Notebook on a minibinder against a bacterial DUF1643 domain-containing protein

The target is a DUF1643 domain-containing protein from Bacteria, and the chain used here may be one domain of a longer protein. The binder is a minibinder, a small helical protein of 71 residues. Everything told here about structures, contacts and outcomes is computed, not measured: likely, perhaps, but untested in the laboratory.

Target sequence: MNDLFPQEPLAILSEDRVYRYFLSRQWGISGKKIAFIGLNPSTADAENDDPTIRRCIAFAKAFGGTSLSMVNLFAHRATNPSELLIAKDPVGPDNDYWLEKTILSSDLVIAAWGNHGSLLDRNKLIENKYSNYLYALAITKQGMPGHPLYLRSEVTPVRYYSQNTTTQYSQKE

Starting binder sequence: MLKKRKIDPERRERILEAAVKHAKQKDFMLWFLRKYADEGAVRKYEELHAESEEKLAEYIREVVEEILERM

The two are predicted to dock like this:
């Protein structure tokens, strides 16, 4: 145990492994703490990355990060988002805790949940509560933050807001 | 003799409302119908998707309701 430099857990899964509430990777200590908010976890865990996690690490490094945290709108693990529709509790009982903890402790928070973030209006709950924290790498035609797998490596974070926040942006331009 | 799962009525209604809201999202619904329904439902979905948003929503609600009853 490193008492001088407490480490984030590599992953937090429920006991039945139905939920993954949090995943982190660290490759330095002096840079930014970068967080991504995805739709839902797939197969990555403490020791194994999936293609989405590898892509998020690459972006975090490009943005000057030395750590990645991954949280999701829904904690329910699934490889296809349609499975969330009939899941008994797709959000998961501890997910709001890990979302807030991660958002408030990160230097840059990138929303990346794609068009399916509107499932059960989950994106609106997170957007309303954390609107001042959110960036995106791209904004889809439906106004949702783009999924990282489909983006060029040269994109940089931009301020993310709901479709009715245009008047709020006019102050800065 | 079948054991039926009892879904909380509030949760059942939330699922049905979400399904109707996502009815037009073709890739989402086709994957769902292939997994939880059958090829007849897929064919009917594609037909209604091309014809009528209202009839599509009604059909999706009926299919998902039947799926939840079987669970």
């Amino acid at each position: 145990m490193n008492d001088l430099f407490p480490q984030e857990p590599l992953a937090i899964l429920s006991e039945d492994r139905v939920y993954r509430y949090f995943l982190s990777r660290q490759w330095g200590i002096s840079g930014k703490k970068i967080a991504f908010i995805g739709l839902n976890p797939s197969t990555a865990d403490a020791e194994n990355d999936d293609p989405t996690i590898r892509r998020c690490i690459a972006f975090a490094k490009a943005f000057g990060g030395t750590s990645l945290s991954m949280v999701n709108l829904f904690a329910h693990r699934a490889t296809n988002p349609s499975e969330l529709l009939i899941a008994k509790d797709p959000v998961g009982p501890d997910n709001d805790y890990w979302l807030e903890k991660t958002i408030l402790s990160s230097d840059l928070v990138i929303a990346a949940w794609g068009n399916h973030g509107s499932l059960l209006d989950r994106n609106k709950l997170i957007e309303n509560k954390y609107s001042n924290y959110l960036y995106a790498l791209a904004i889809t035609k439906q106004g949702m933050p783009g999924h990282p797998l489909y983006l060029r490596s040269e994109v940089t974070p931009v301020r993310y807001y709901s479709q009715n926040t245009t008047t709020q942006y006019s102050q800065k331009e | 003799m079948l054991k039926k799962r009892k879904i909380d009525p509030e949760r059942r209604e939330r699922i049905l409302e979400a399904a109707v809201k996502h009815a037009k999202q073709k890739d989402f619904m086709l994957w769902f119908l292939r997994k939880y329904a059958d090829e007849g439902a897929v064919r009917k979905y594609e037909e209604l998707h091309a014809e009528s948003e209202e009839k599509l929503a009604e059909y999706i609600r009926e299919v998902v309701e039947e799926i939840l009853e079987r669970m």

The site on the target has two neighbouring parts. One runs from Asn80 through the helical residues Pro81, Ser82, Glu83, Leu85 and Ile86 to the loop residues Ala87, Lys88 and Pro90. The other holds Asn115, His116 and Ser118, followed by the loop residues Leu119, Leu120 and Asp121. It is a mixed surface, with greasy patches at Leu85, Ile86 and Leu119 and polar groups around them. The starting binder covers it mainly with its first two helices. Each step below is compared with the reference, meaning the best design so far.

The first step joins two mutations, Arg11Val and Lys35Asn. The pair is far inferior to the reference by the score, and the model no longer settles on a placement for the binder. In the reference, Arg11 on helix 1 hydrogen-bonds to the backbone of target Ile86, Ala87 and Lys88 and lies against Lys88, while Lys35 on helix 2 has no lasting contact. Valine cannot make those side-chain hydrogen bonds, which probably matters, though the pair was not separated.

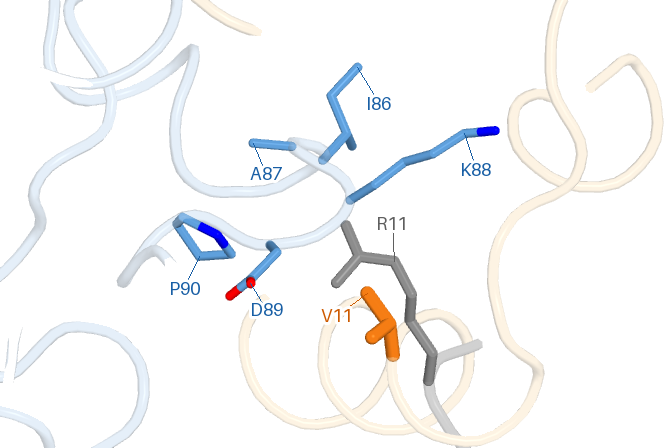
Close-up of Arg11Val laid onto the earlier design's pose, with the old side chain gray, the new one orange and target residues Ile86, Ala87, Lys88, Asp89 and Pro90 blue. Dashes in these pictures mark polar contacts in a single prediction; the text follows the consensus of the predictions, so the two can differ.

Next comes Phe32Tyr on helix 2. By the score it is far inferior, again without a reliable placement. Phe32 rests on target Ser82, Leu85 and Ile86. Tyrosine keeps the ring but adds a polar hydroxyl, which may suit this largely greasy contact poorly.

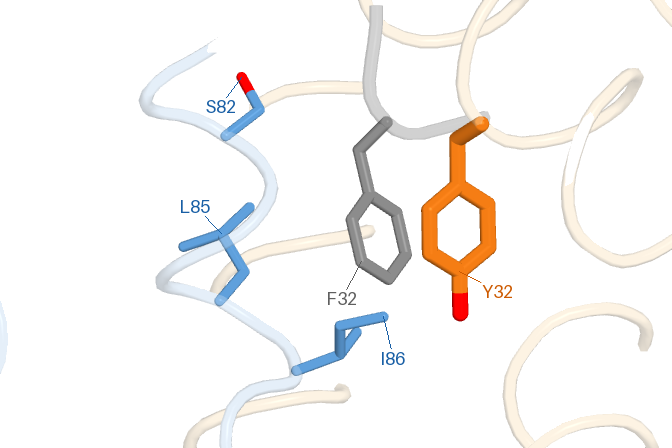
Close-up of Phe32Tyr with target residues Ser82, Leu85 and Ile86.

The mutation His22Met, on helix 1, follows. It is superior by the score and becomes the new reference. His22 touches only target Leu119, whereas Met22 reaches both His116 and Leu119. The neighbouring binder residue Lys21 loses its salt bridge with target Asp121, yet the design still gains, perhaps because a flexible, nonpolar side chain suits Leu119 better.

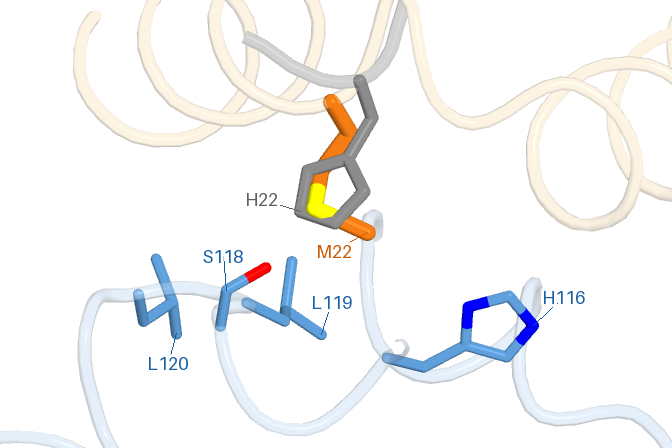
Close-up of His22Met with target residues His116, Ser118, Leu119 and Leu120.

Position 32 returns with Phe32Met. The result is far inferior by the score, and no dependable placement is predicted. The phenylalanine being replaced still lies on target Ser82, Leu85 and Ile86. Methionine is nonpolar too, so greasiness alone does not seem to be enough; the flat aromatic ring is the likely missing piece.

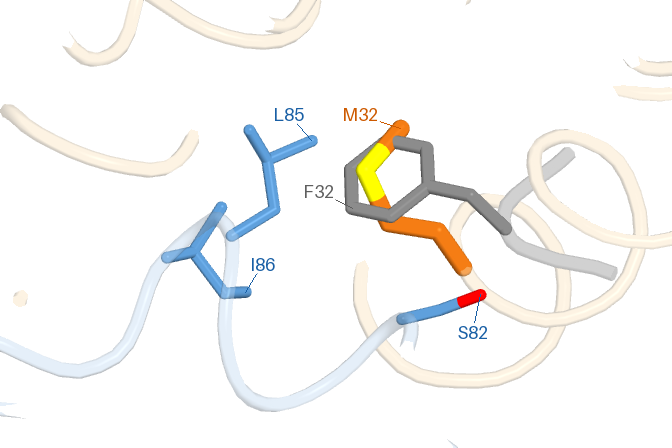
Close-up of Phe32Met with target residues Ser82, Leu85 and Ile86.

Two mutations are then made together, Ala18Gly on helix 1 and Leu68Glu on helix 4. Together they are far inferior by the score, and the predicted placement is lost. Both original residues sit at the edge of the interface: Ala18 grazes target Leu85, Leu119 and Leu120, and Leu68 grazes Ile86. Glutamate brings a charge close to greasy Ile86, a plausible cost, but the step cannot say which mutation does the harm.

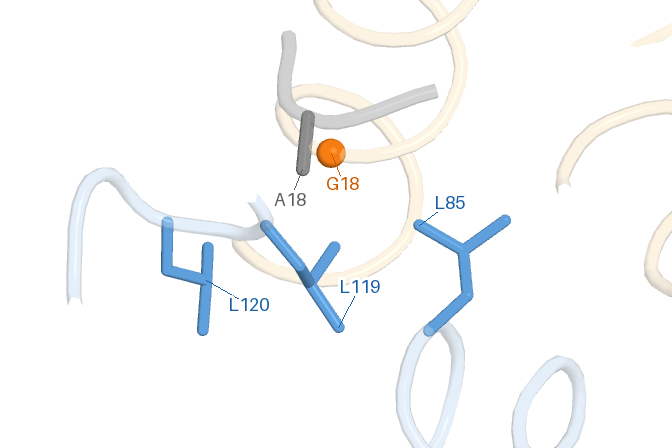
Close-up of Ala18Gly laid onto the earlier design's pose, with target residues Leu85, Leu119 and Leu120.

Met22His and Lys35Arg make up the following step. This pair is inferior by the score, and the reference stands. His22 keeps its contact with target Leu119 but gives up the one with His116, while residue 35 goes from a glancing touch on Glu83 to nothing steady. The loss agrees with the earlier gain from methionine at 22, although the change at 35 may contribute.

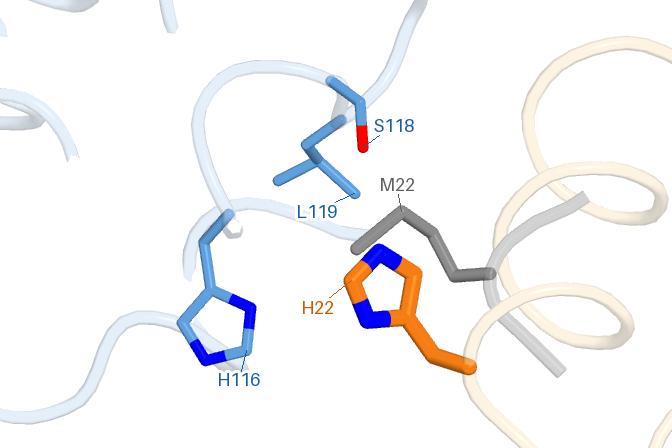
Close-up of Met22His with target residues His116, Ser118 and Leu119.

Now Ala19Gly, on helix 1. It proves far inferior by the score, with no trustworthy placement. Ala19 sits against target Leu85, and glycine has no side chain with which to do so. Losing even this one small nonpolar group may therefore be costly.

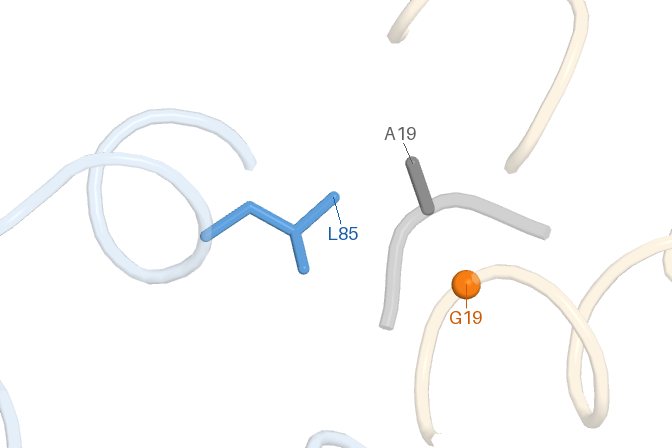
Close-up of Ala19Gly with target residue Leu85.

The mutation Arg11Lys is tested by itself. Far inferior by the score, it too leaves the binder without a settled placement. In the current reference Arg11 hydrogen-bonds to the backbone of target Ile86 and lies along Lys88. Lysine keeps the positive charge, so charge alone appears insufficient; arginine's larger hydrogen-bonding group is probably what counts.

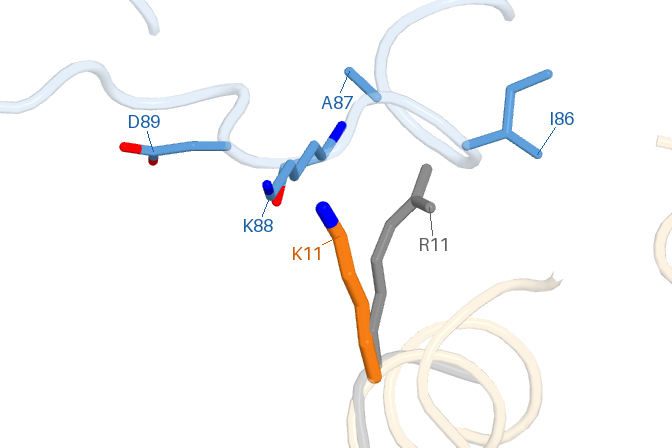
Close-up of Arg11Lys laid onto the earlier design's pose, with target residues Ile86, Ala87, Lys88 and Asp89.

Lys21His, also on helix 1, is the next mutation. It is superior by the score and is carried forward. Lys21 had only grazed target Asp121. His21 instead lies against Ser118 and hydrogen-bonds to both its side chain and its backbone, a polar match that may explain the gain. Nearby, binder Gln25 trades its hydrogen bond to target His116 for packing against that residue and a hydrogen bond to Gln142.

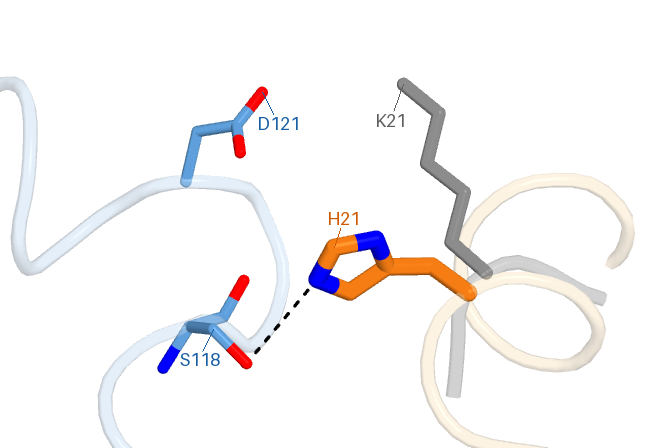
Close-up of Lys21His with target residues Ser118 and Asp121.

Val42Ala, on helix 3, moves away from the interface. By the score the variant is far inferior, and its placement is no longer predicted with confidence. Val42 has no steady contact with the target, so the contacts do not explain the result. A smaller side chain could weaken the binder's own packing, but that is only a guess.

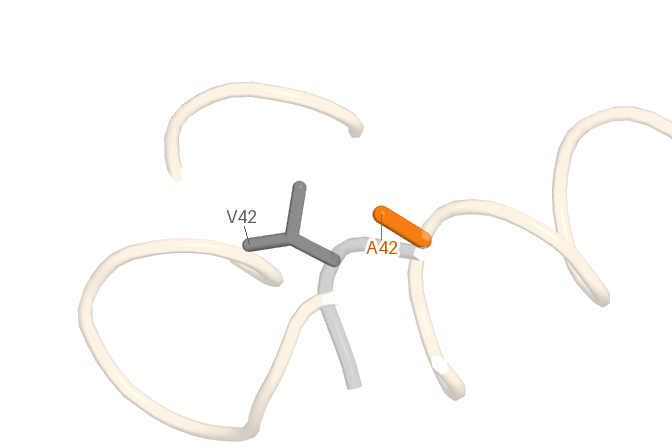
Close-up of Val42Ala, where no target residue is close enough to be drawn.

His21Met and Met22Ser are made together. The double mutant is far inferior by the score, and the model finds no convincing placement. It replaces the histidine that hydrogen-bonds to target Ser118 and the methionine that covers His116 and Leu119. Each new residue looks mismatched, since methionine cannot replace the histidine's hydrogen bonds and serine is small and polar where a greasy contact was. Their shares of the loss remain unknown.

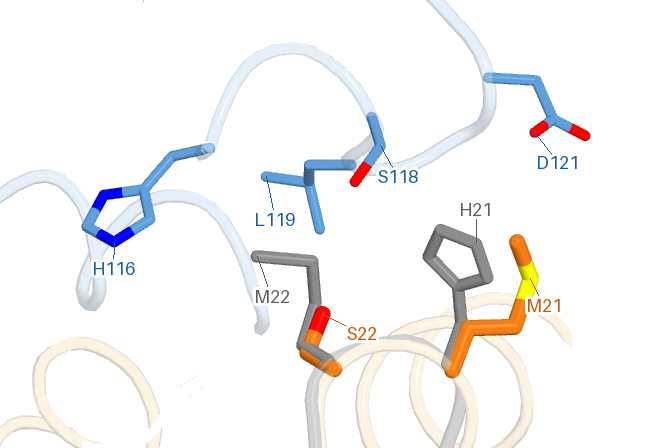
Close-up of His21Met and Met22Ser laid onto the earlier design's pose, with target residues His116, Ser118, Leu119 and Asp121.

Another pair combines Gln25Ser, in the loop after helix 1, with Phe32Leu on helix 2. It comes out far inferior by the score, without a clear placement. Gln25 lies on target His116 and hydrogen-bonds to Gln142; Phe32 covers Ser82, Leu85 and Ile86. Leucine, like methionine before it, is nonpolar but has no aromatic ring. Serine is also shorter than glutamine, so the blame cannot be assigned.

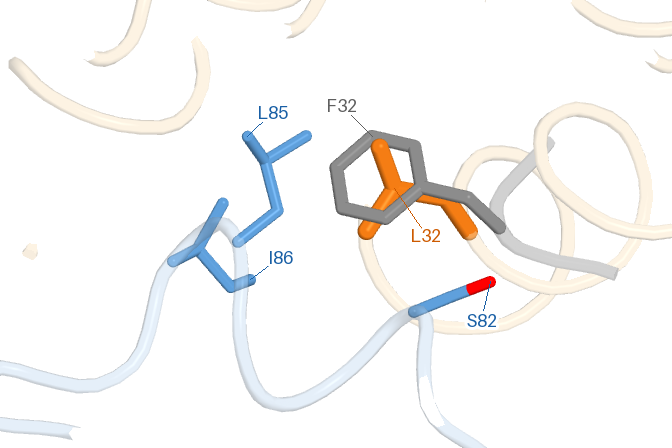
Close-up of Phe32Leu with target residues Ser82, Leu85 and Ile86.

Met29Tyr on helix 2 is taken alone. The score makes it far inferior, and the placement is lost. Met29 has no steady contact with the target, so nothing at the interface accounts for this directly. The bulkier, more polar tyrosine may disturb its surroundings, but the contacts do not show it.

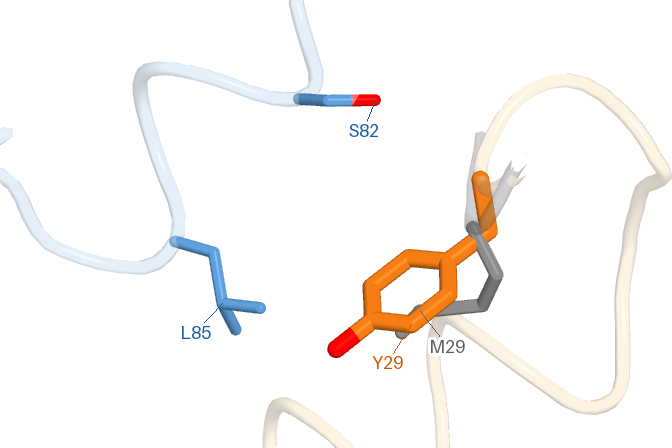
Close-up of Met29Tyr laid onto the earlier design's pose, with target residues Ser82 and Leu85.

At position 22 the mutation is now Met22Ala. It is far inferior by the score, and no firm placement remains. Met22 covers target His116 and Leu119, and alanine is probably too short to do the same.

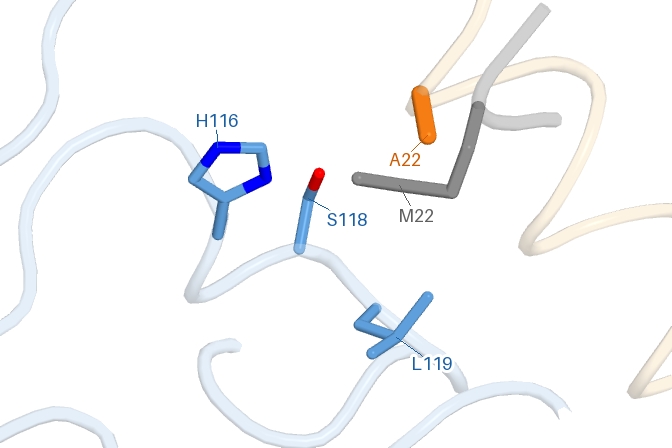
Close-up of Met22Ala with target residues His116, Ser118 and Leu119.

Arg14Tyr, on helix 1, comes next. Here too the design is far inferior by the score and loses its predicted placement. Arg14 hydrogen-bonds to the backbone of target Ala87 and rests on Leu120. Tyrosine is uncharged and rigid, and is likely a poor stand-in for arginine's long, charged side chain.

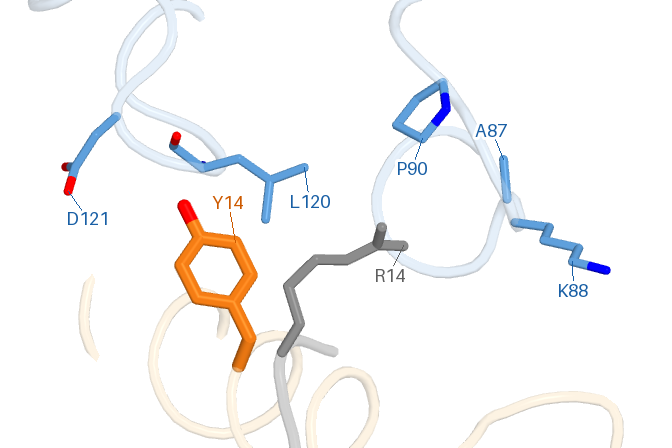
Close-up of Arg14Tyr with target residues Ala87, Lys88, Pro90, Leu120 and Asp121.

Trp31Pro on helix 2 and Asp38Ser in a loop are introduced together. The pair is superior by the score, and both mutations enter the reference. Trp31 had lain against target Asn80, Ser82 and Glu83, while Pro31 only grazes Asn80 and Ser82; residue 38 has no steady contact before or after. Binder Gln25 now lies on Asn115 and hydrogen-bonds to His116 and Ser118, giving up Gln142. That shift may help, but the contacts do not show why the pair gains, or which mutation matters.

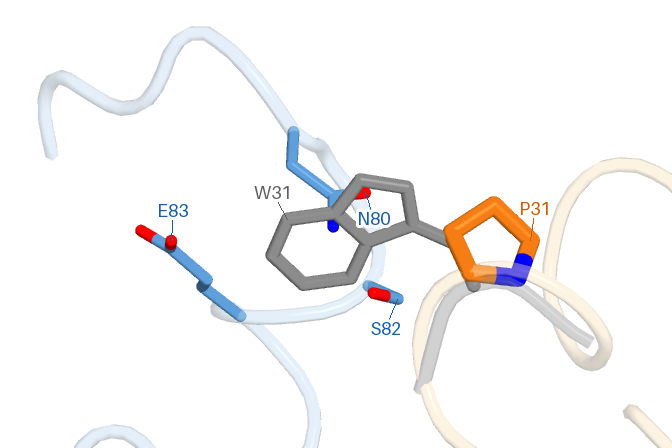
Close-up of Trp31Pro with target residues Asn80, Ser82 and Glu83.

Lys3Arg and Leu30Val are the next two mutations, made as a pair. They are inferior by the score and are not kept. Neither position has a steady target contact before or after, so the contacts offer no explanation.

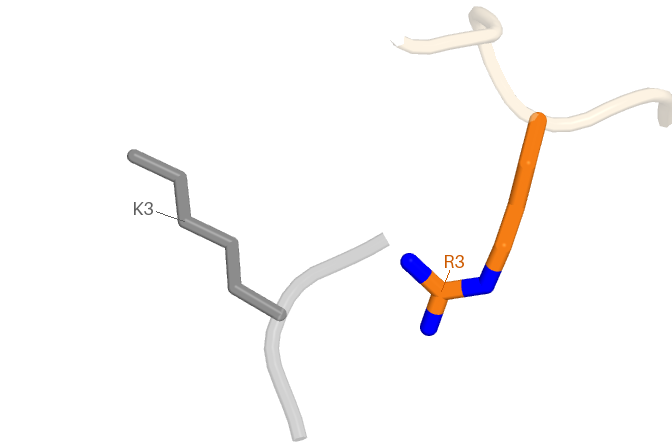
Close-up of Lys3Arg, with the old binder laid onto the new pose and no target residue close enough to be drawn.

Met22Ala is tried again, this time on the newer reference. Once more it is far inferior by the score. Ala22 has no steady contact where Met22 covered target His116 and Leu119. Other contacts go as well: Arg11 loses its hydrogen bond to the Ile86 backbone, Ile15 its packing on Ile86, and His21 its hydrogen bond to the Ser118 backbone. The short side chain again seems unable to fill the place.

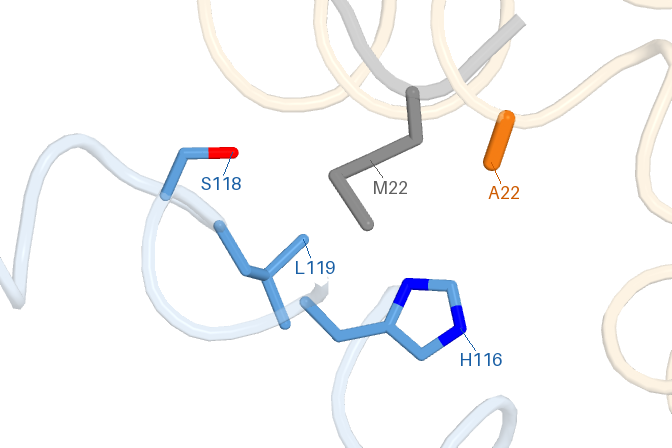
Close-up of Met22Ala on the newer reference, with target residues His116, Ser118 and Leu119.

The best design overall is therefore the starting binder with Lys21His, His22Met, Trp31Pro and Asp38Ser. It is far superior to the start by the score, and its interface is predicted with confidence.

Final binder sequence: MLKKRKIDPERRERILEAAVHMAKQKDFMLPFLRKYASEGAVRKYEELHAESEEKLAEYIREVVEEILERM

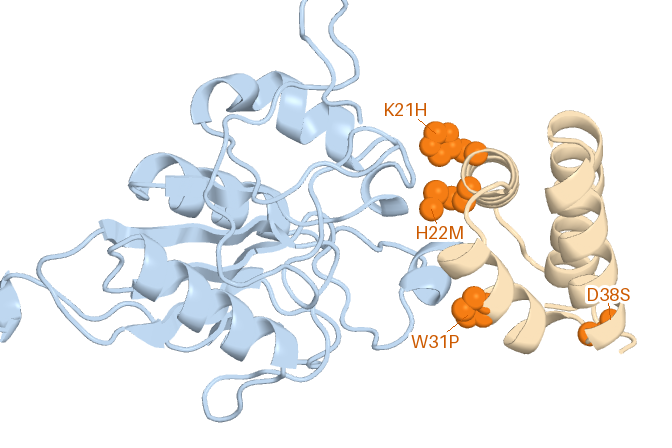
The whole final complex, with the target pale blue, the binder pale orange and the side chains that differ from the start shown as orange spheres.

Taken together, the predictions favor a binder whose first helix meets this target with both polar and greasy side chains. Position 11 wants arginine: lysine alone fails, and valine fails alongside another change. Position 14 also favors arginine, which in the final model bonds to the backbone of target Ala87 and Lys88, though only tyrosine was tried instead. Position 21 suits a side chain that can hydrogen-bond to Ser118, and histidine improves on lysine there. Position 22 wants a long, nonpolar side chain over His116 and Leu119; methionine beats histidine, and alanine fails twice. Position 19 needs at least alanine's small nonpolar group against Leu85.

On the second helix, position 32 wants a plain phenylalanine over Ser82, Leu85 and Ile86. Tyrosine and methionine each fail alone, and leucine fails in a pair. Gln25 appears useful for its polar contacts around His116, but its own worth was never isolated. Large contacts are not always needed, since the pair that swaps tryptophan for proline at 31 gains while touching the target less.

What to avoid is shortening or removing the greasy contacts, adding polarity at position 32, and giving up the arginines. A charge near Ile86 is suspect, though it was tested only within a pair. Residues away from the target deserve care too: changes at 29 and 42 are predicted to be very costly for reasons the contacts do not reveal.